Minibinder variants against urease accessory protein UreF

The target is UreF from Actinomycetota, an accessory protein that helps activate the nickel enzyme urease. The site is a surface of helices and adjoining loops, and the binder is a 71-residue miniprotein. Every structure and binding outcome described here comes from computational prediction rather than measurement.

Target sequence: MSSLATLLTLADSRLPTGGHVHSGGVEEAVTSGLLTDLVTLRAYLVRRIRTSGMVAASVAVAVHTGDLDPAAADAETDARTPAPAARDASRAQGRGLVRLARRVWPQQPWDTLGPRPHLPVAAGAVGAAAKLDPGQTALSVVYTTMTGSATAAQRLLALDPADVAALTFELSELCDAVAAESIAGLADLSDPLLDVLAQRHAERDRPLFVS

Starting binder sequence: MKTLREILEEKSKYSDGKKKEEAKELLDFIDSLGLEVSEDGGINSSKLYRFFKENKGKSREEVYKLLREFV

Computed backbone of the complex, before any changes:
Amino acid sequence: MSSLATLLTLADSRLPTGGHVHSGGVEEAVTSGLLTDLVTLRAYLVRRIRTSGMVAASVAVAVHTGDLDPAAADAETDARTPAPAARDASRAQGRGLVRLARRVWPQQPWDTLGPRPHLPVAAGAVGAAAKLDPGQTALSVVYTTMTGSATAAQRLLALDPADVAALTFELSELCDAVAAESIAGLADLSDPLLDVLAQRHAERDRPLFVS
Amino acid sequence: MKTLREILEEKSKYSDGKKKEEAKELLDFIDSLGLEVSEDGGINSSKLYRFFKENKGKSREEVYKLLREFV
Repeated sequence: MSSLATLLTLADSRLPTGGHVHSGGVEEAVTSGLLTDLVTLRAYLVRRIRTSGMVAASVAVAVHTGDLDPAAADAETDARTPAPAARDASRAQGRGLVRLARRVWPQQPWDTLGPRPHLPVAAGAVGAAAKLDPGQTALSVVYTTMTGSATAAQRLLALDPADVAALTFELSELCDAVAAESIAGLADLSDPLLDVLAQRHAERDRPLFVS
Repeated sequence: MKTLREILEEKSKYSDGKKKEEAKELLDFIDSLGLEVSEDGGINSSKLYRFFKENKGKSREEVYKLLREFV
């Protein structure tokens, strides 16, 4: 059995993969008035978890288990990420994750992922290298998708950290369910509004987040 | 939180002039893709990807540019 602490480490917001500079479209959602409080944050997170979160987890699982080689998984991620800016953010974070993974598991064949793998592809390879179960790999992807957006919203809206934490506890069962569903095969739903927000962010003047 | 469809529906009903017509055109475009739409307004992204791949470059960017203006 894999170490539970390894899973907690991979899901830790302090992991130096560059994720903290990406809001996942939250900054644009806030500035456009669509995301304003805990109620709209909950709705945003549910939609993110069930769409891009599940898609990312399903790709990560396919890479982890070897059902899909890295190049094929990269192409499937592109197909499932409609916004060009979201693809760029995913590749930047994937590169950051692999850079960390080279330090932790230097004997793994990281070069086979290419120079700028998508984040879900990198996460799958890391889950395998870390000896996680595929379900744990899926959960780490879903959970960090949720917490990344929640943390960005907390910062931008000055929300009480306790309220945001309570919300993430409330959504933990959804994260477990989506992670479990992602094992069965590649998911392909996207949320067009969230995709538009991600792309529109790239045109912001003086953004707080890179994306 | 509103879905993109809900935003476009409001604009198609309550906006005037060019914005009204553009919202109607975008709704017609979304419907023409024949995509399964989830309860929360999600769409099958692999079908959307195929459309953009076949309409490489400027056409894909132009569609996303239009959609962005309604958010």

The site combines target residues around R47, a stretch from D78 to R87, and a loop from D188 to D191 that leads into a helix running through P192, L193, V196, R200 and E203. In the starting design, binder residues 43 to 45 lie along that loop, while the binder's first and fourth helices meet the target helix. Each variant makes one swap in the incumbent, the best design so far, and is compared with it. Only swaps predicted to be beneficial are carried forward.

The first variant swaps T to F at position 3, a binder loop residue that only grazes target R47 and L193. The swap is predicted to be deleterious. The variant cannot be placed reliably on the target, so its contacts offer no explanation.

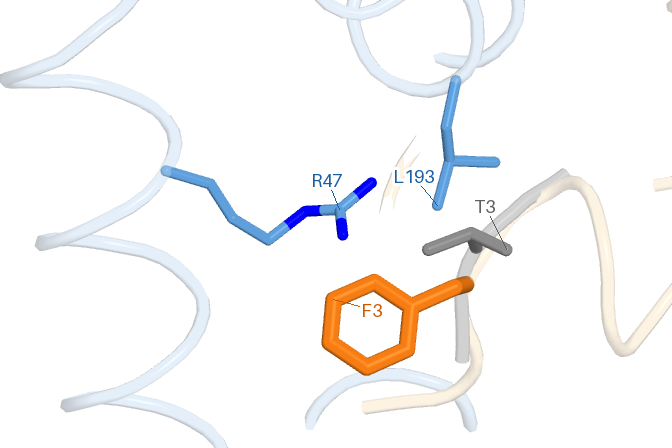
T to F at position 3 near target R47 and L193, with the old side chain gray, the new one orange and target residues blue. Throughout, dashed lines are the polar contacts of just the one model drawn; only those that persist from model to model count as bonds in the text.

Binder G42, also in a loop, makes slight contact with target L189 through P192. With G to Y at position 42, the modelled interface improves, and this variant becomes the incumbent. The tyrosine rests against target R47, T51 and D191. Elsewhere, binder S46 gains contact with target R80, while binder D40 loses its contact with target R47 and its salt bridge to R50. The ring probably covers surface that glycine leaves open, enough to outweigh those losses.

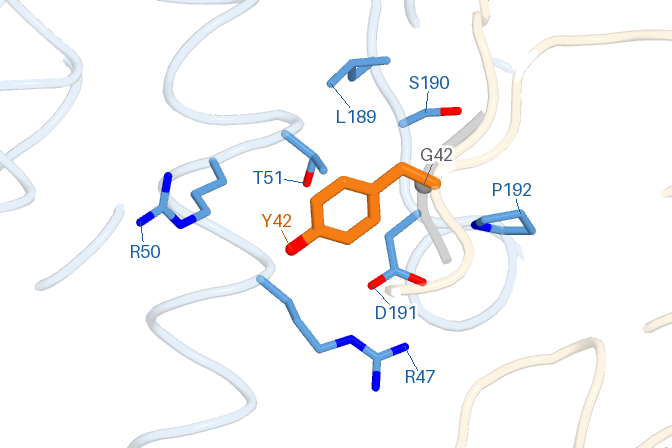
G to Y at position 42, with target R47, R50, T51 and L189 through P192.

V to E at position 71 changes the binder's last residue, which touches target L193, V196 and R200 and hydrogen bonds to R200 through its backbone. This variant is predicted to bind more weakly. The glutamate forms a salt bridge with target R200, but the backbone bond is lost, and binder F70 takes over contact with target L193 and V196. A charge pair seems to be poor compensation for a nonpolar side chain beside this hydrophobic patch.

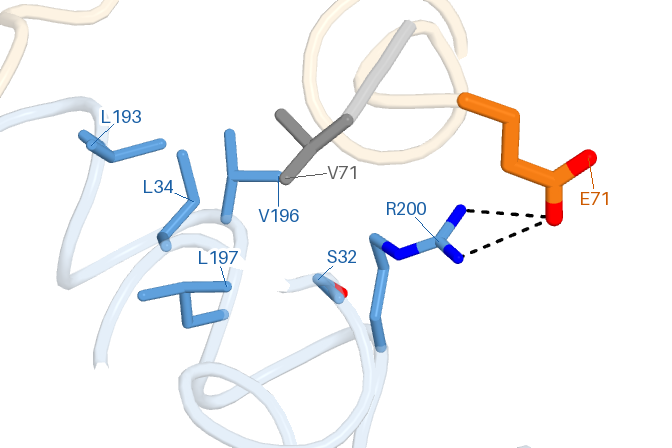
V to E at position 71, with target L193, V196, L197 and R200 among the residues shown.

Y to H at position 42 replaces the ring that lies against target R47, T51 and D191. The swap is expected to reduce affinity. Histidine still reaches target T51 and D191 but not R47. That lost contact need not be the cause, since a smaller, polar ring may simply be less favorable to bury here.

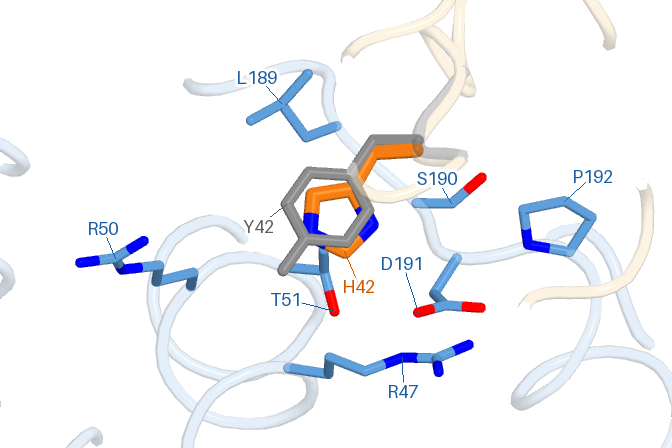
Y to H at position 42, shown with target R47, T51 and D191.

Binder S45, in the third helix, sits against target R80 and P82 and hydrogen bonds to the backbone of target D188, including a bond between the two main chains. S to Y at position 45 is predicted to be strongly deleterious. Tyrosine keeps only the contact with target P82, although binder I43 gains a backbone hydrogen bond to target S190. The large ring probably does not fit where serine does, disrupting the bonds to target D188.

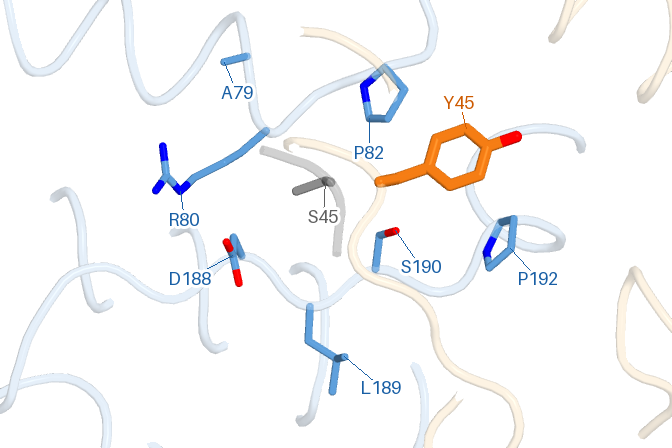
S to Y at position 45, with target R80, P82, D188 and S190.

S to H at position 45 replaces the same serine, with its contacts to target R80, P82 and D188. The modelled interaction gets weaker. Histidine retains the main-chain bond to target D188, bonds to the backbone of R80, and touches R80, P82, D188 and S190. However, serine's other bond to D188 disappears, binder S46 loses target R80, and binder E61 loses target P84 and R87. Making room for a ring here appears to cost contacts elsewhere.

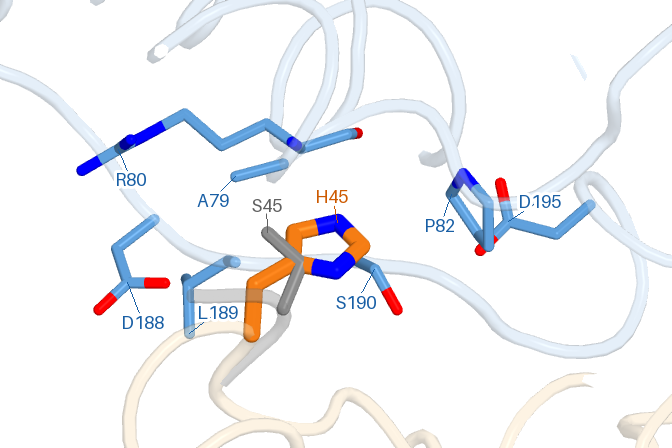
S to H at position 45, with target R80, P82, D188 and S190.

V to D at position 71 puts a short acidic side chain where valine meets target L193, V196 and R200. The modelled interface deteriorates. Aspartate makes no consistent contact with the target, and binder R68 no longer rests against target R200. As with glutamate, the likely problem is a carboxylate beside nonpolar surface.

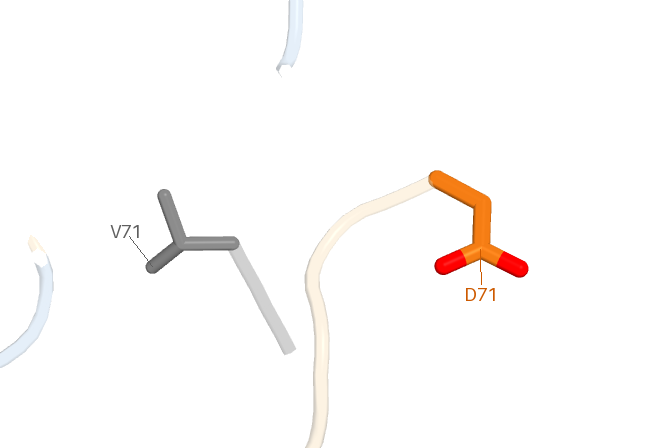
V to D at position 71, with the old binder overlaid on the new pose and no target residue near enough to draw.

Y to L at position 42 puts an aliphatic side chain in place of the tyrosine contacting target R47, T51 and D191. The swap is predicted to be neutral, so the incumbent keeps Y42. Leucine touches target T51 and D191, just as histidine does. Their different outcomes suggest that hydrophobic bulk matters more here than aromaticity or reaching target R47.

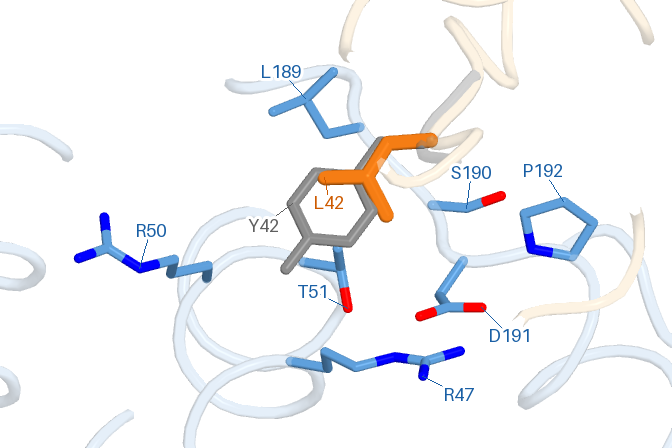
Y to L at position 42, shown with target R47, T51 and D191.

Binder N44, in the loop before the third helix, lies against target D188 and hydrogen bonds to it. N to M at position 44 is expected to reduce affinity greatly. No dependable arrangement of the complex emerges, leaving no new contacts to examine. A plausible cause is that methionine's side chain cannot donate a hydrogen bond as the asparagine amide can.

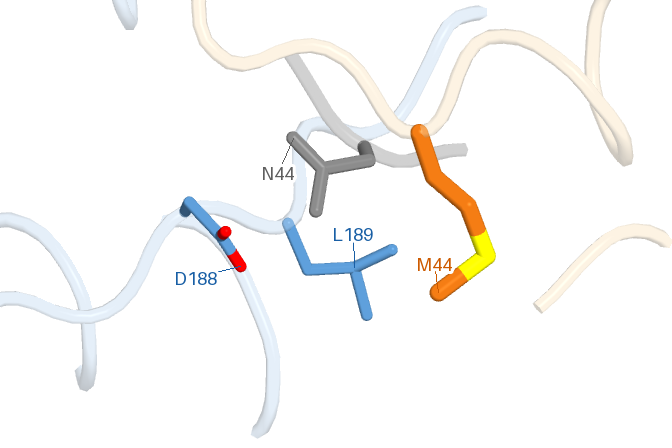
N to M at position 44, beside target D188 and L189.

In the same binder loop, G41 just brushes target P192. With G to W at position 41, the modelled interaction gets much weaker. The binder's placement becomes uncertain, so contacts cannot settle the reason. The loop may depend on a backbone shape that favors glycine, or it may lack room for an indole ring.

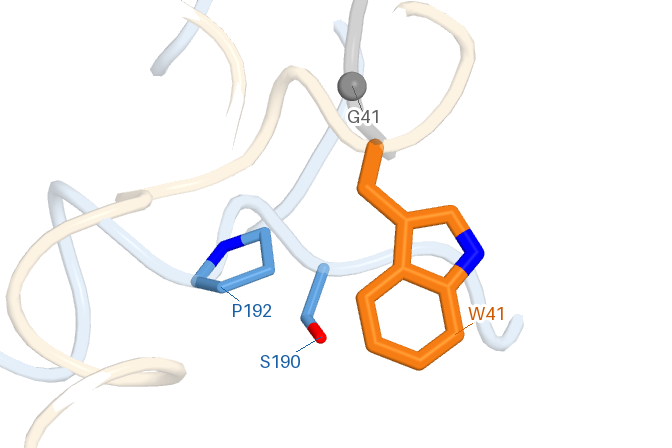
G to W at position 41, with the variant overlaid on the earlier design's pose near target S190 and P192.

S to L at position 46 alters a residue in the binder's third helix that touches target R80 and hydrogen bonds to target D188. The variant is predicted to bind more tightly and becomes the incumbent, carrying Y42 and L46. Leucine gives up the hydrogen bond but stays against target R80, and binder L48 gains contact with target P82. Nonpolar contact with the arginine's hydrocarbon stem may be worth more than the serine's bond.

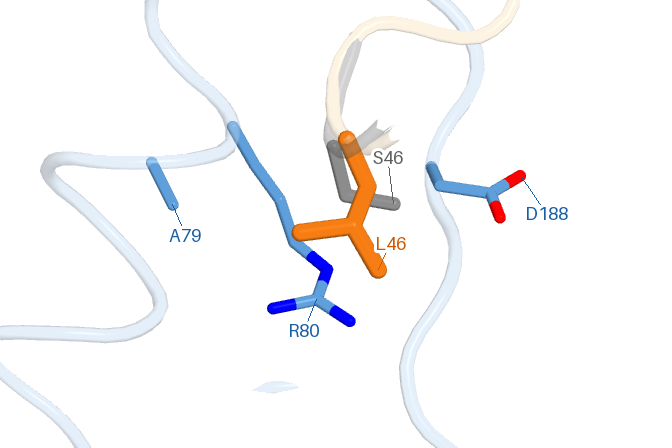
S to L at position 46, with target A79, R80 and D188.

One helical turn along, binder Y49 leans on target A79. Y to I at position 49 makes the modelled interface deteriorate sharply. Isoleucine still touches target A79, and binder L46 gains contact with target A79 and D188. However, binder V37 loses target L189, and binder R60 loses its hydrogen bond to the backbone of target A79. The local contact does not explain so large an effect, but the shorter, beta-branched side chain may shift how the binder's helices sit.

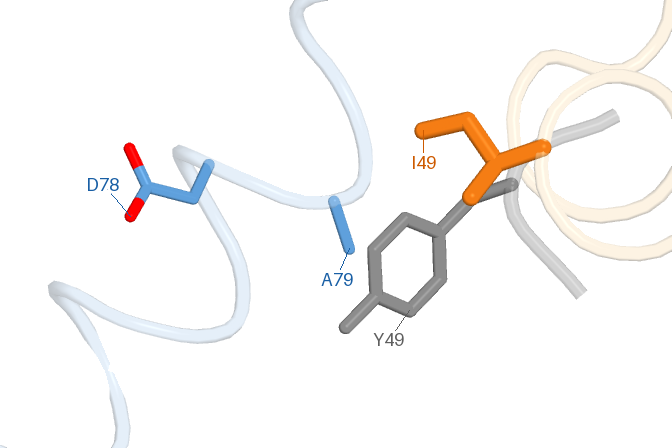
Y to I at position 49, beside target D78 and A79.

In the binder's fourth helix, R68 contacts target R200 and E203 and forms a salt bridge with the latter. R to K at position 68 leaves predicted affinity essentially unchanged, and the incumbent stands. Lysine reproduces the contacts and the salt bridge, suggesting that nothing here depends on arginine's guanidinium group.

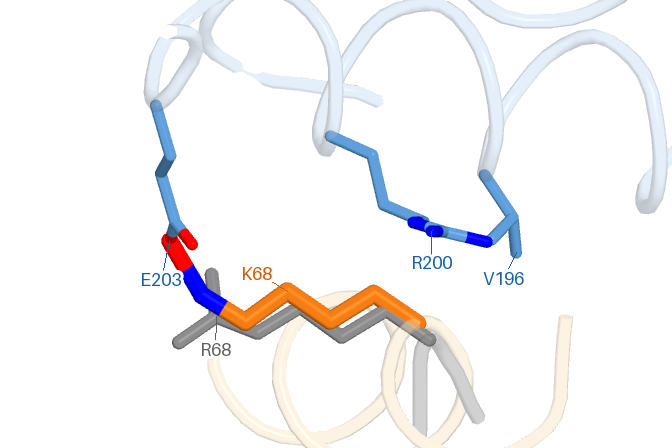
R to K at position 68, with target V196, R200 and E203.

E to D at position 61 shortens a residue in the same helix that touches target P84 and forms a salt bridge with target R87. The swap is predicted to be beneficial, and D61 joins Y42 and L46 in the incumbent. Aspartate makes the same contacts, so they do not explain the gain. Possibly the shorter side chain gives up less freedom in forming the charge pair.

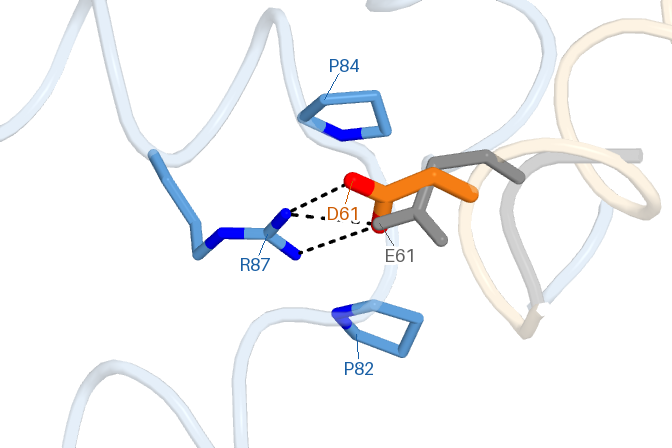
E to D at position 61, with target P82, P84 and R87.

R to A at position 68 trims a residue that now lies against target R200 and E203, with a backbone hydrogen bond to the former and a salt bridge to the latter. The swap is expected to enhance affinity and is carried forward. Alanine sits against target Q199 and R200 without either polar interaction, and binder K65 gains contact with target P84. Meanwhile binder S45 loses target P82, binder V71 loses target L193, and binder E69 approaches the like-charged target E203. The contacts give a mixed picture, but a small, helix-favoring residue may fit better beside target R200 than a long positive one.

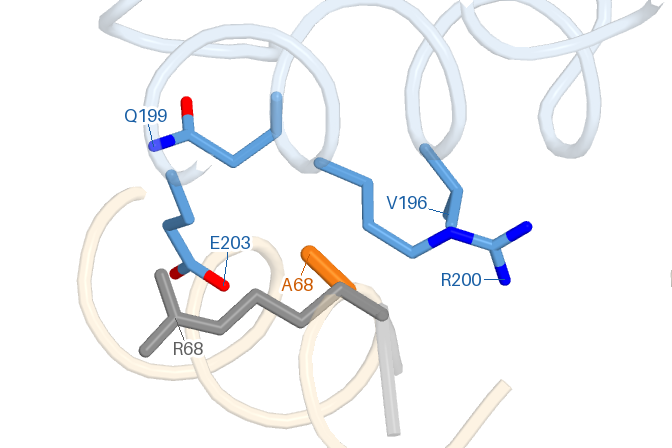
R to A at position 68, with target V196, Q199, R200 and E203.

The best design overall combines G to Y at position 42, S to L at position 46, E to D at position 61 and R to A at position 68. It is predicted to bind much more tightly than the start, and its interface is modelled with confidence.

Final binder sequence: MKTLREILEEKSKYSDGKKKEEAKELLDFIDSLGLEVSEDGYINSLKLYRFFKENKGKSRDEVYKLLAEFV

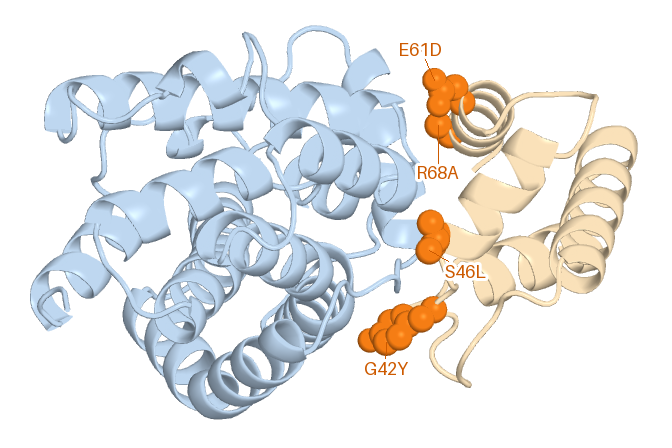
The whole final complex, with the target pale blue, the binder pale orange and side chains that differ from the start as orange spheres.

The predictions favor a binder that follows the target's D188 to D191 loop closely. Binder I43 and S45 pair their backbones with target S190 and D188, and binder N44 adds a hydrogen bond to D188. The preferred residues here are glycine at 41, a hydrogen-bonding amide at 44 and a small serine at 45. Beside them, the models favor hydrophobic bulk: tyrosine or leucine at 42 against target T51 and D191, leucine at 46 against target R80, and tyrosine at 49 against target A79.

Along the binder's fourth helix and tail, the predictions favor a short acid at 61 facing target R87, alanine over a long positive side chain at 68, and nonpolar valine at 71. Binder L4, I7, Y64 and L67 cover target P192, L193 and V196, though no variant tests them. The swaps predicted to be most harmful are tryptophan at 41, methionine at 44, tyrosine at 45 and isoleucine at 49. The models also argue against phenylalanine at 3, histidine at 42 or 45, and either acid at 71.